Tuning an antibody Fv against a DUF3024 domain-containing protein

This site on a DUF3024 domain-containing protein from Betaproteobacteria mixes oily side chains, arginines, acidic residues and the exposed backbone of the C-terminal tail. An antibody has to cover the nonpolar surface closely while finding partners for the polar groups it takes away from water. All structures and changes in binding described here are computed predictions, not measurements.

Target sequence: MAFSEFELKRIEHIIGGYCINISPKDQVTWNLLHFDYDVDKQSITLVEVRPDWRDNTITRRSPFVKITYVKSSQIWKMYWLRQNLQWDRYEPCESVESLEEFVRVVSQDEYGCFFG

Starting Fv: VH: EVQLQESGPSLVKPSQTLSLTCSVTGDSVTNSIWSWIRKFPGNKLEYMGYIVSDEIMNYHPSLKSRISITRDTSKNQYYLQLNSVTTEDTATYYCASFLQDVWGAGTTVTVSS VL: DIVLTQSPATLSVTPGDSVSLSCRASQSVDGDLHWYQQKSHESPRLLIKYASTRESGIPSRFSGSGSGTDFTLSINSVETEDFGMYFCQQSLGRRHTFGGGTKLEIK

Here is the predicted structure of the unmutated complex.
């Protein structure tokens, strides 16, 4: 299932707003590294964006954390991307109840999994 | 031309906090991403971390619990703070730009009782 | 962590010799591999960025090649100022790492 238009607007406000807020403010630094998100079905994935080494007009998007909505339990399951490119449940906080809680958990990065 | 210069103590006692300053000239500290790298005795280099913004820093996972990288735009400086040092933290510490095309001169810090 | 293994650990040569230094990654780093030189009592200096792009001001006798896991720094006709340490470094993702280094010394 896909998110509704209302849900997508809410995601852009909270998750998109977070990505803008944590990204560099000046354009030169922003071009070197910034943050964004992707939506696929019921999942929201945060990505780090850098220039592609082959062509500076192309970017590489590197996922590092995602949440997947489980409608039956009205929770978000939280996953992090291991170095071997496998998604594992984020054991310190395996689920969150809201997008705002997700942003708090990612920002705290208590165990250095996302920004470490 | 961008130039970087480290400053701070050359001797720190075990269990204390190591605090280093990098002074940036020729550009604003807000105009790039800045890193700290150290070289151990025996010529081993370790990428310690970098600062993207006042909200986002990336640290080597083994240092996460005791490292802090911050910046001060009014002084055009950024800083390394490493808590609870041991003799294994004895190294030459470098500040450098994100892709390491500009390096400071380095400052040698010895951790000894 | 991505481990970079440099070989040989030490390379003894006479000025004028041509040499190749190896860097092998434990997993693919695509083209996000960089080469540095550090002479005695100096800071490291970037030589080659992104496997094969020579940094501005670096002599043309330095060149880099490779992608994925196997990378080579070549020095054609070593000069006396080239002796010192050479490090590779990968910048794929957020966990940057350095290789253990190769010492280039006079025979």
């Amino acid at each position: 299932m896909a998110f509704s238009e209302f849900e997508l607007k809410r995601i852009e406000h909270i998750i998109g707003g977070y990505c803008i807020n944590i990204s560099p403010k000046d354009q030169v630094t922003w071009n070197l590294l910034h943050f964004d998100y992707d939506v696929d079905k019921q999942s929201i994935t945060l990505v780090e964006v850098r220039p592609d080494w082959r062509d500076n007009t192309i970017t590489r998007r590197s996922p590092f954390v995602k949440i997947t909505y489980v409608k039956s339990s009205q929770i978000w399951k939280m996953y992090w991307l291991r170095q071997n490119l496998q998604w594992d449940r984020y054991e310190p906080c395996e689920s969150v109840e809201s997008l705002e809680e997700f942003v708090r958990v990612v920002s705290q990065d208590e165990y250095g999994c996302f920004f470490g | 031309e961008v130039q970087l210069q480290e400053s701070g103590p050359s001797l720190v006692k075990p269990s204390q906090t190591l605090s280093l300053t990098c002074s940036v000239t020729g550009d604003s500290v807000t105009n790039s991403i800045w890193s700290w790298i150290r070289k151990f005795p025996g010529n081993k280099l370790e990428y310690m971390g970098y600062i993207v913004s006042d909200e986002i820093m990336n640290y080597h996972p083994s240092l996460k619990s005791r490292i802090s990288i911050t910046r001060d735009t009014s002084k055009n400086q950024y800083y390394l703070q490493l808590n609870s040092v041991t003799t294994e933290d004895t190294a030459t510490y470098y500040c450098a730009s994100f892709l390491q095309d500009v390096w400071g001169a380095g400052t040698t810090v010895t951790v000894s009782s | 962590d991505i481990v970079l293994t440099q070989s040989p650990a030490t390379l003894s040569v006479t000025p004028g010799d041509s040499v190749s230094l190896s860097c092998r990654a434990s997993q693919s780093v695509d083209g996000d591999l960089h080469w540095y030189q550090q002479k005695s009592h100096e800071s490291p200096r970037l030589l080659i960025k992104y496997a094969s792009t020579r940094e501005s001001g670096i002599p043309s006798r330095f060149s880099g090649s490779g992608s994925g896991t196997d990378f080579t720094l070549s020095i054609n006709s070593v000069e006396t100022e080239d002796f010192g340490m050479y490090f590779c470094q990968q910048s794929l993702g957020r966990r940057h790492t350095f290789g253990g280094g190769t010492k280039l010394e006079i025979k």

Antibody residues are marked HC (heavy chain) or LC (light chain) and numbered sequentially along each chain; unmarked residues belong to the target. Each candidate is built on and compared with the reference, the best design so far, which is initially the starting Fv.

Candidate 1. HC Ile56Met + LC Tyr50Ile + LC Arg95Gln changes residues that, respectively, lie against Ile22, Phe35 and Phe115, rest on Trp53, and hydrogen-bond to the Gly116 backbone. It ranks about level with the reference and is not kept. HC Met56 covers the same patch, LC Ile50 touches Trp53 and Arg54, and LC Gln95 gives up the hydrogen bond. Gains elsewhere may offset the losses, which include the salt bridge from LC Asp30 to Arg54.

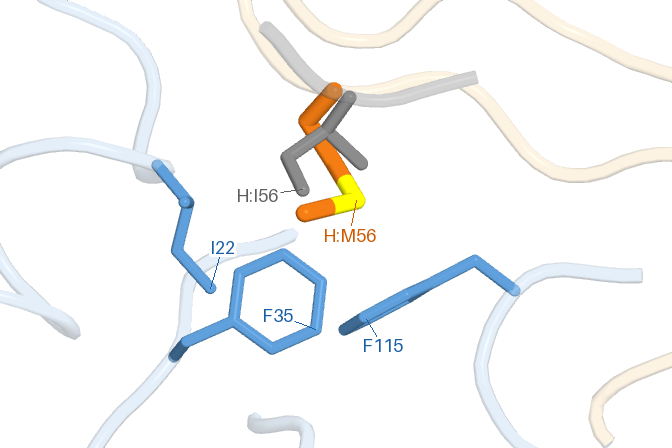
HC Ile56Met beside Ile22, Phe35 and Phe115, with the old side chain gray, the new one orange and target residues blue. Each close-up shows one of several predicted models, with close polar atoms joined by dashes; a bond that most other predictions lack is treated as absent in the text.

Candidate 2. LC Gly31Glu adds a charged side chain in CDR-L1, where glycine only grazes Trp53. The candidate ranks far worse and is dropped. No reliable binding pose emerges, so the cause is uncertain. The loop may need glycine's flexibility, or may tolerate another acid poorly between LC Asp30 and LC Asp32.

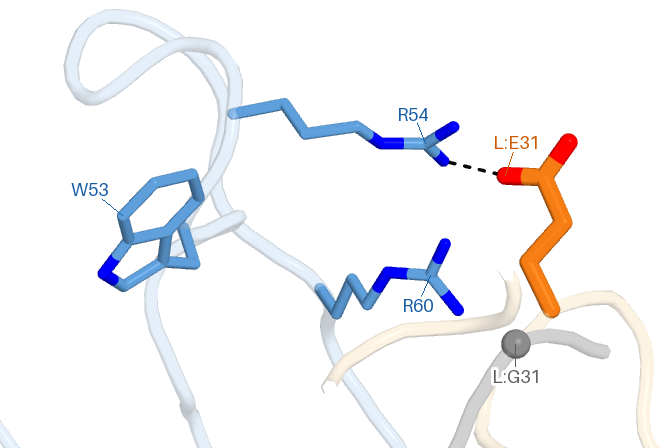
LC Gly31Glu with Trp53, Arg54 and Arg60.

Candidate 3. HC Tyr50Asp + LC Tyr50Arg replaces two aromatic rings with charges. The HC tyrosine lies against Leu33 and hydrogen-bonds to Arg50, while the LC tyrosine rests on Trp53. The pair ranks worse and is discarded. Its placement on the target is uncertain; lost nonpolar contact is a plausible cause, but neither substitution can be singled out.

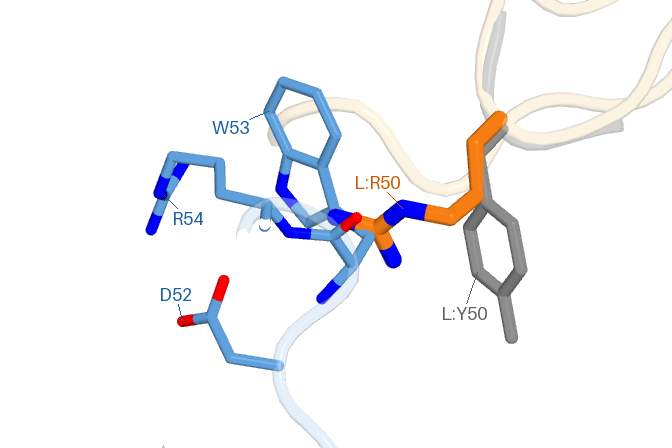
LC Tyr50Arg, laid onto the earlier design's pose, with Asp52, Trp53 and Arg54.

Candidate 4. In HC Ser32Arg + HC Ser53Gly + HC Phe98Ile, the first residue bonds to Thr29 through its backbone, the second brushes Ile22, and the third lightly touches Leu33 and Arg50. This combination ranks worse, leaving the reference in place. Without a dependable pose, contacts offer no explanation, and any of the three CDRs involved could be disturbed.

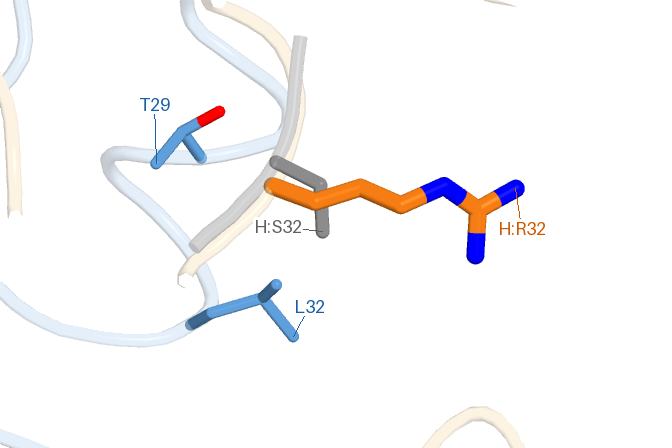
HC Ser32Arg, laid onto the earlier design's pose, with Thr29 and Leu32.

Candidate 5. HC Tyr59Arg + HC Phe98Tyr alters a residue paired backbone to backbone with Phe115 and a ring at the edge of Leu33 and Arg50. The ranking hardly moves, and neither is retained. HC Arg59 bonds to the Gly116 backbone, and HC Tyr98 settles against Leu33. LC Asp30 trades Arg54 for Arg60, while HC Tyr50 loses its bond to Arg50. These exchanges seem to cancel.

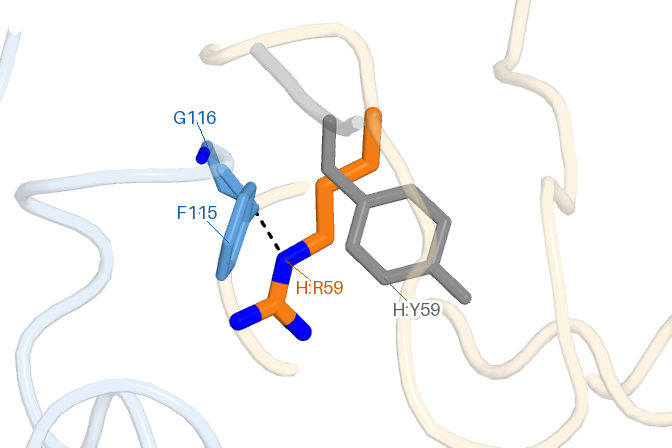
HC Tyr59Arg with Phe115 and Gly116.

Candidate 6. HC Ile56Leu changes the shape of the CDR-H2 side chain lying against Ile22, Phe35 and Phe115. It ranks far better and becomes the reference. Leucine touches the same residues, and neighboring HC Glu55 now rests on Asn21. The contacts alone do not explain so large a gain. Leucine branches one carbon farther from the backbone than isoleucine, which may let the loop sit more comfortably on this oily patch.

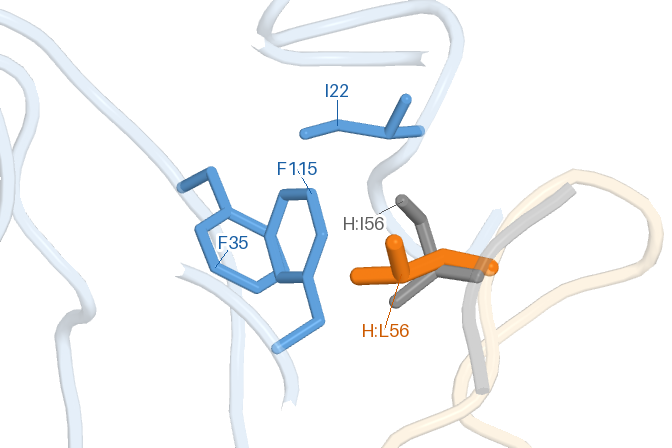
HC Ile56Leu with Ile22, Phe35 and Phe115.

Candidate 7. HC Met57Gln + LC Arg94Lys changes a methionine that skims Phe115 and an arginine that, in this reference, lies along the tail and bonds to the backbone of Cys113, Phe114 and Gly116. The result ranks worse and is set aside. LC Lys94 holds Cys113 and Phe114 but lets go of Phe115 and Gly116, and HC Tyr50, HC Asn58 and HC Tyr59 lose hydrogen bonds. Either substitution could be responsible, perhaps by unsettling CDR-H2.

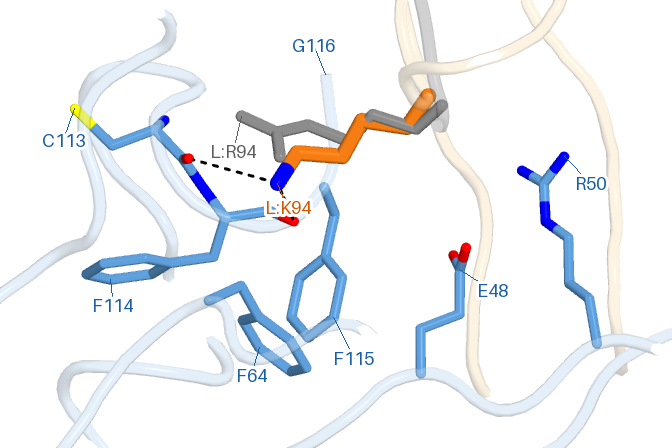
LC Arg94Lys with Glu48, Arg50, Phe64 and Cys113 through Gly116.

Candidate 8. LC Asp30Tyr + LC Arg94Val replaces the same tail-binding arginine, along with an aspartate that hydrogen-bonds to Trp53 and forms a salt bridge with Arg54. It ranks far worse, so the reference stands. LC Tyr30 merely leans on Trp53, and LC Val94 on Phe115. Trading polar bonds for bulk in both places may be costly, though the share of each is unknown.

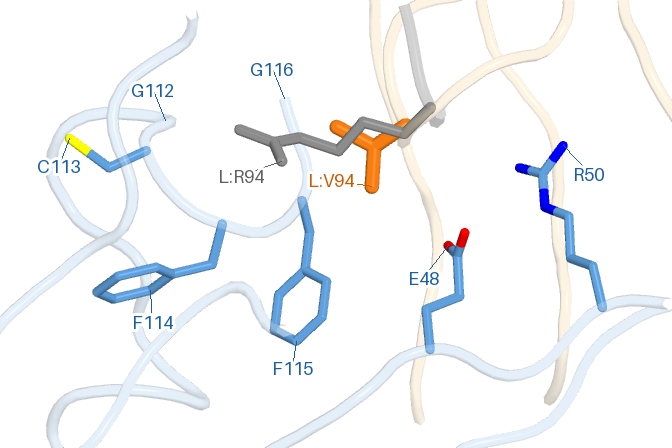
LC Arg94Val with Glu48, Arg50 and Gly112 through Gly116.

Candidate 9. HC Ser53Thr + LC Leu92Gln involves a serine now hydrogen-bonded to the Ile22 backbone and a leucine that scarcely reaches Arg60. This pair ranks far worse and goes no further. HC Thr53 loses the bond and meets Pro24 instead, while HC Glu55 and HC Tyr59 shed contacts. Threonine's extra methyl may displace CDR-H2, although LC Gln92, still peripheral, cannot be ruled out.

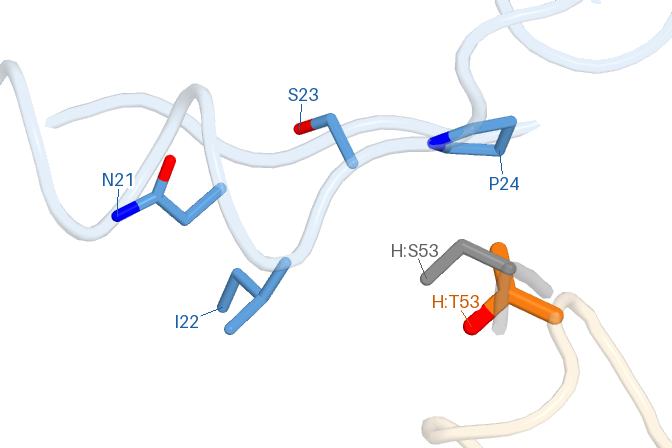
HC Ser53Thr with Asn21, Ile22, Ser23 and Pro24.

Candidate 10. HC Asn58Ser shortens a residue that both lies against Phe115 and hydrogen-bonds to its backbone. The shorter variant ranks worse and is not adopted. Serine preserves the bond but not the packing; HC Tyr59 also leaves Phe115 and Asp109, and HC Tyr50 loses its bond to Arg50. Asparagine probably contributes size as well as polarity.

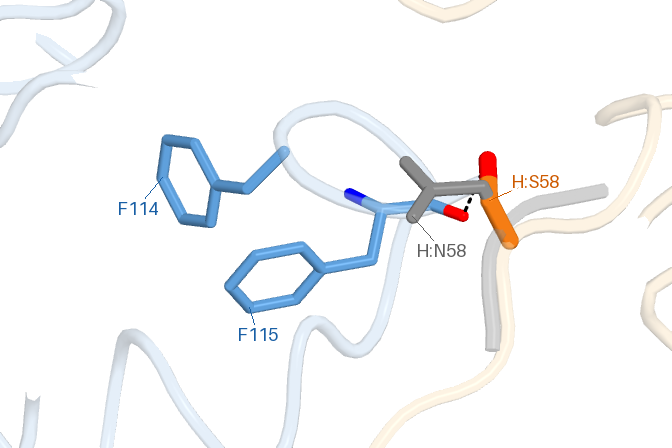
HC Asn58Ser with Phe114 and Phe115.

Candidate 11. LC Arg94Gly removes the whole side chain that runs along Cys113 to Gly116. The candidate ranks about the same, and the reference keeps its arginine. Glycine only skirts Glu48 and Arg50, and some HC hydrogen bonds disappear too, so the contacts do not explain the tie. Arginine's bonds may barely repay the cost of immobilizing it and stripping its water. The declines in candidates 7 and 8 therefore cannot simply be blamed on losing it.

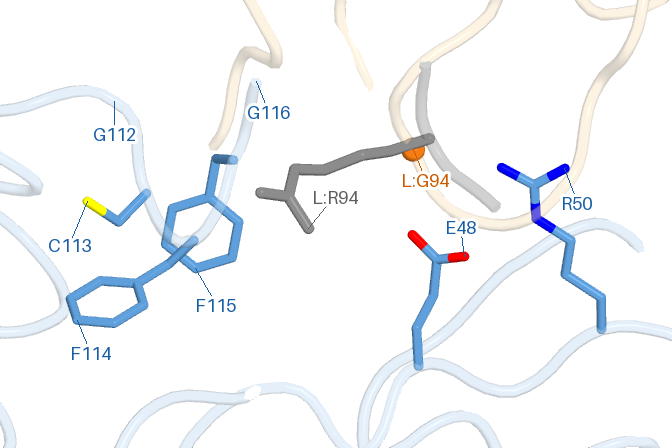
LC Arg94Gly with Glu48, Arg50 and Gly112 through Gly116.

Candidate 12. HC Asn31Arg + HC Glu55Asn changes a residue whose backbone bonds to Thr29 and another that rests on Asn21 and Ile22. The pair ranks better, and both carry forward into a new reference. HC Asn55 hydrogen-bonds to the Asn21 backbone, HC Arg31 hovers near Asp26, Val28 and Thr29, and HC Lys64 gains a salt bridge to Asp109. The new bonds, or added positive charge near Asp26, may help; neither substitution is tested alone.

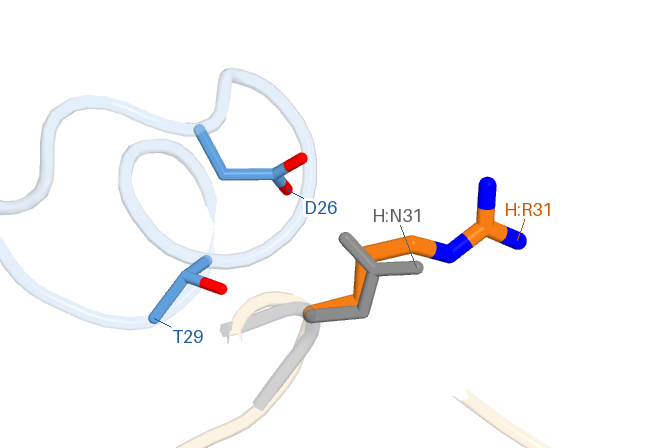
HC Asn31Arg with Asp26 and Thr29.

Candidate 13. HC Ser53Gly + LC Asp32Ser + LC Arg95Ser trims side chains that, respectively, bond to the Ile22 backbone, form a salt bridge with Arg60, and bond to the backbone of Gly112 and Gly116. It ranks far worse and is abandoned. The model finds no convincing pose. Removing several polar anchors at once is a likely cause, without showing which matters most.

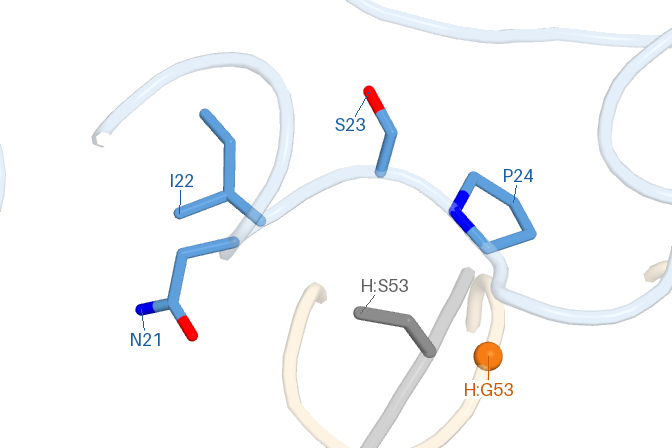
HC Ser53Gly with Asn21, Ile22, Ser23 and Pro24.

Candidate 14. HC Ser32Asn + LC Ser91Asp + LC Gly93Leu changes residues that bond through their backbones, the first to Thr29 and the others to Arg50. Together they rank better, and this candidate takes over as the reference. HC Asn32 and LC Asp91 keep their backbone bonds, and the aspartate adds a salt bridge to Arg50. LC Leu93 loses its bond and just brushes Leu85, while HC Asn58 bonds to the Gly116 backbone. Pairing Arg50 with an acid is an appealing explanation, but it is not isolated.

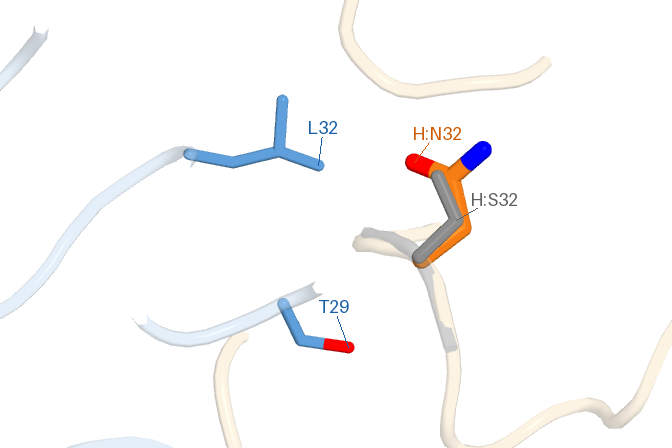
HC Ser32Asn with Thr29 and Leu32.

Candidate 15. HC Val52Leu + LC Arg94Leu replaces a valine lying against Pro24 and Leu33 and an arginine that now touches Phe64 and Phe114, bonding to the latter's backbone. The combination ranks worse and is left behind. HC Leu52 additionally reaches Phe35, while LC Leu94 moves from the aromatic rings to Glu48. Crowding at HC 52 or an oily group beside an acid could each explain the decline.

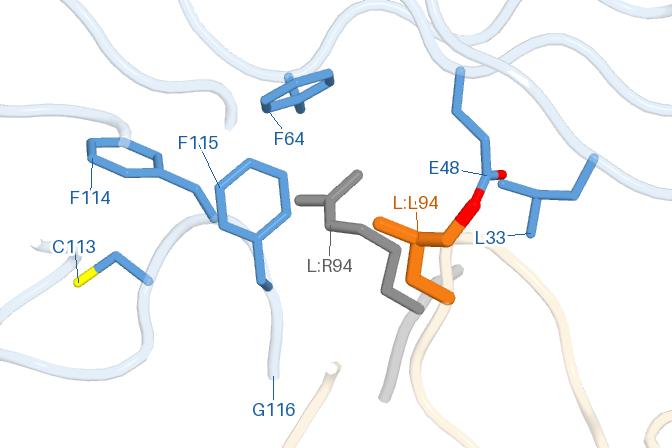
LC Arg94Leu with Leu33, Glu48, Phe64 and Cys113 through Gly116.

Candidate 16. HC Tyr50Phe + HC Val52Trp removes the hydroxyl from a tyrosine now only grazing Leu33 and Glu48, and enlarges the valine on Pro24 and Leu33. It ranks far worse, and the reference is unchanged. HC Trp52 contacts Leu33, Phe35 and Phe115, but the antibody shifts. HC Arg31 loses the salt bridge to Asp26 that it makes in the reference, and HC Asp27 approaches that like charge. The indole is probably too large, though the missing hydroxyl may contribute.

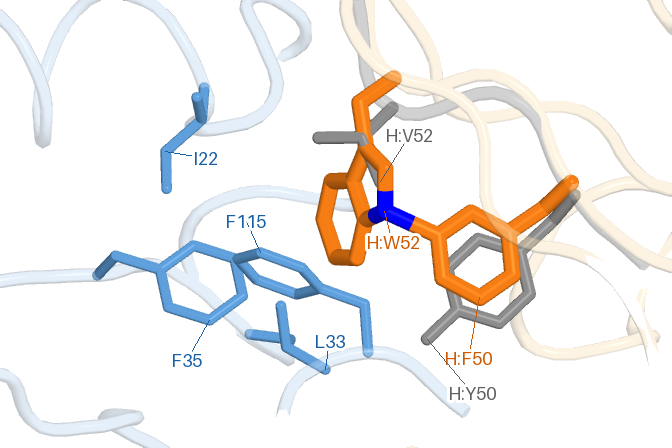
HC Val52Trp and HC Tyr50Phe with Ile22, Leu33, Phe35 and Phe115, with the old binder laid onto the new pose.

Candidate 17. HC Asn32Phe puts an aromatic ring on a residue whose backbone bonds to Thr29. The substitution ranks worse and is not kept. That bond survives, but HC Thr30 loses its own bond to Thr29, and LC Arg95 loses its bond to Gly112. The ring gains no packing on the target and may nudge CDR-H1 out of position.

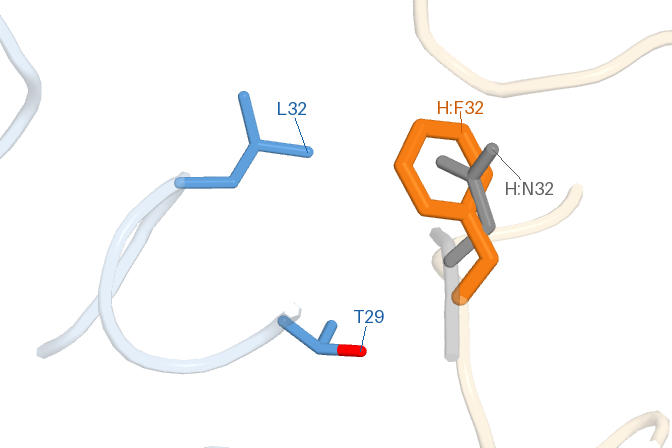
HC Asn32Phe with Thr29 and Leu32.

The best design overall is candidate 14, which carries HC Asn31Arg + HC Ser32Asn + HC Glu55Asn + HC Ile56Leu + LC Ser91Asp + LC Gly93Leu. It ranks far better than the starting Fv, and its interface is modelled with confidence.

Final Fv: VH: EVQLQESGPSLVKPSQTLSLTCSVTGDSVTRNIWSWIRKFPGNKLEYMGYIVSDNLMNYHPSLKSRISITRDTSKNQYYLQLNSVTTEDTATYYCASFLQDVWGAGTTVTVSS VL: DIVLTQSPATLSVTPGDSVSLSCRASQSVDGDLHWYQQKSHESPRLLIKYASTRESGIPSRFSGSGSGTDFTLSINSVETEDFGMYFCQQDLLRRHTFGGGTKLEIK

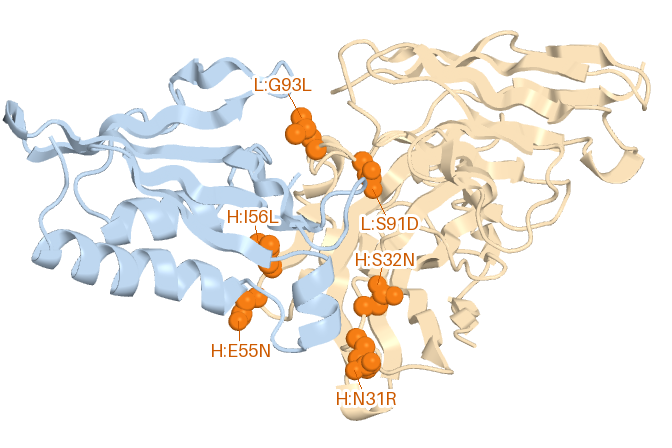
The whole final complex, with the target pale blue, the antibody pale orange and side chains that differ from the start as orange spheres.

For this target, the predictions favor a closely fitted CDR-H2. The clearest preference is leucine over isoleucine at HC 56, against Ile22, Phe35 and Phe115. Asparagine at HC 58 suits Phe115 better than serine, and a small polar residue at HC 32 fares better than phenylalanine beside Thr29. With less certainty, because they change only in combinations, the predictions favor compact valine at HC 52 on Pro24 and Leu33, and serine at HC 53 and asparagine at HC 55 for the backbone of Ile22 and Asn21.

Around this core, the favored design matches charges: LC Asp30 with Arg54, LC Asp32 with Arg60, LC Asp91 with Arg50, and HC Arg31 with Asp26. LC Tyr50 covers Trp53 and LC Arg95 meets the tail backbone, although a candidate changing both holds its rank. LC Arg94, despite its contacts, can become glycine with little predicted change. The predictions argue against glutamate in place of LC Gly31, extra bulk at HC 32 and probably HC 52 and HC 53, and removing several polar anchors together.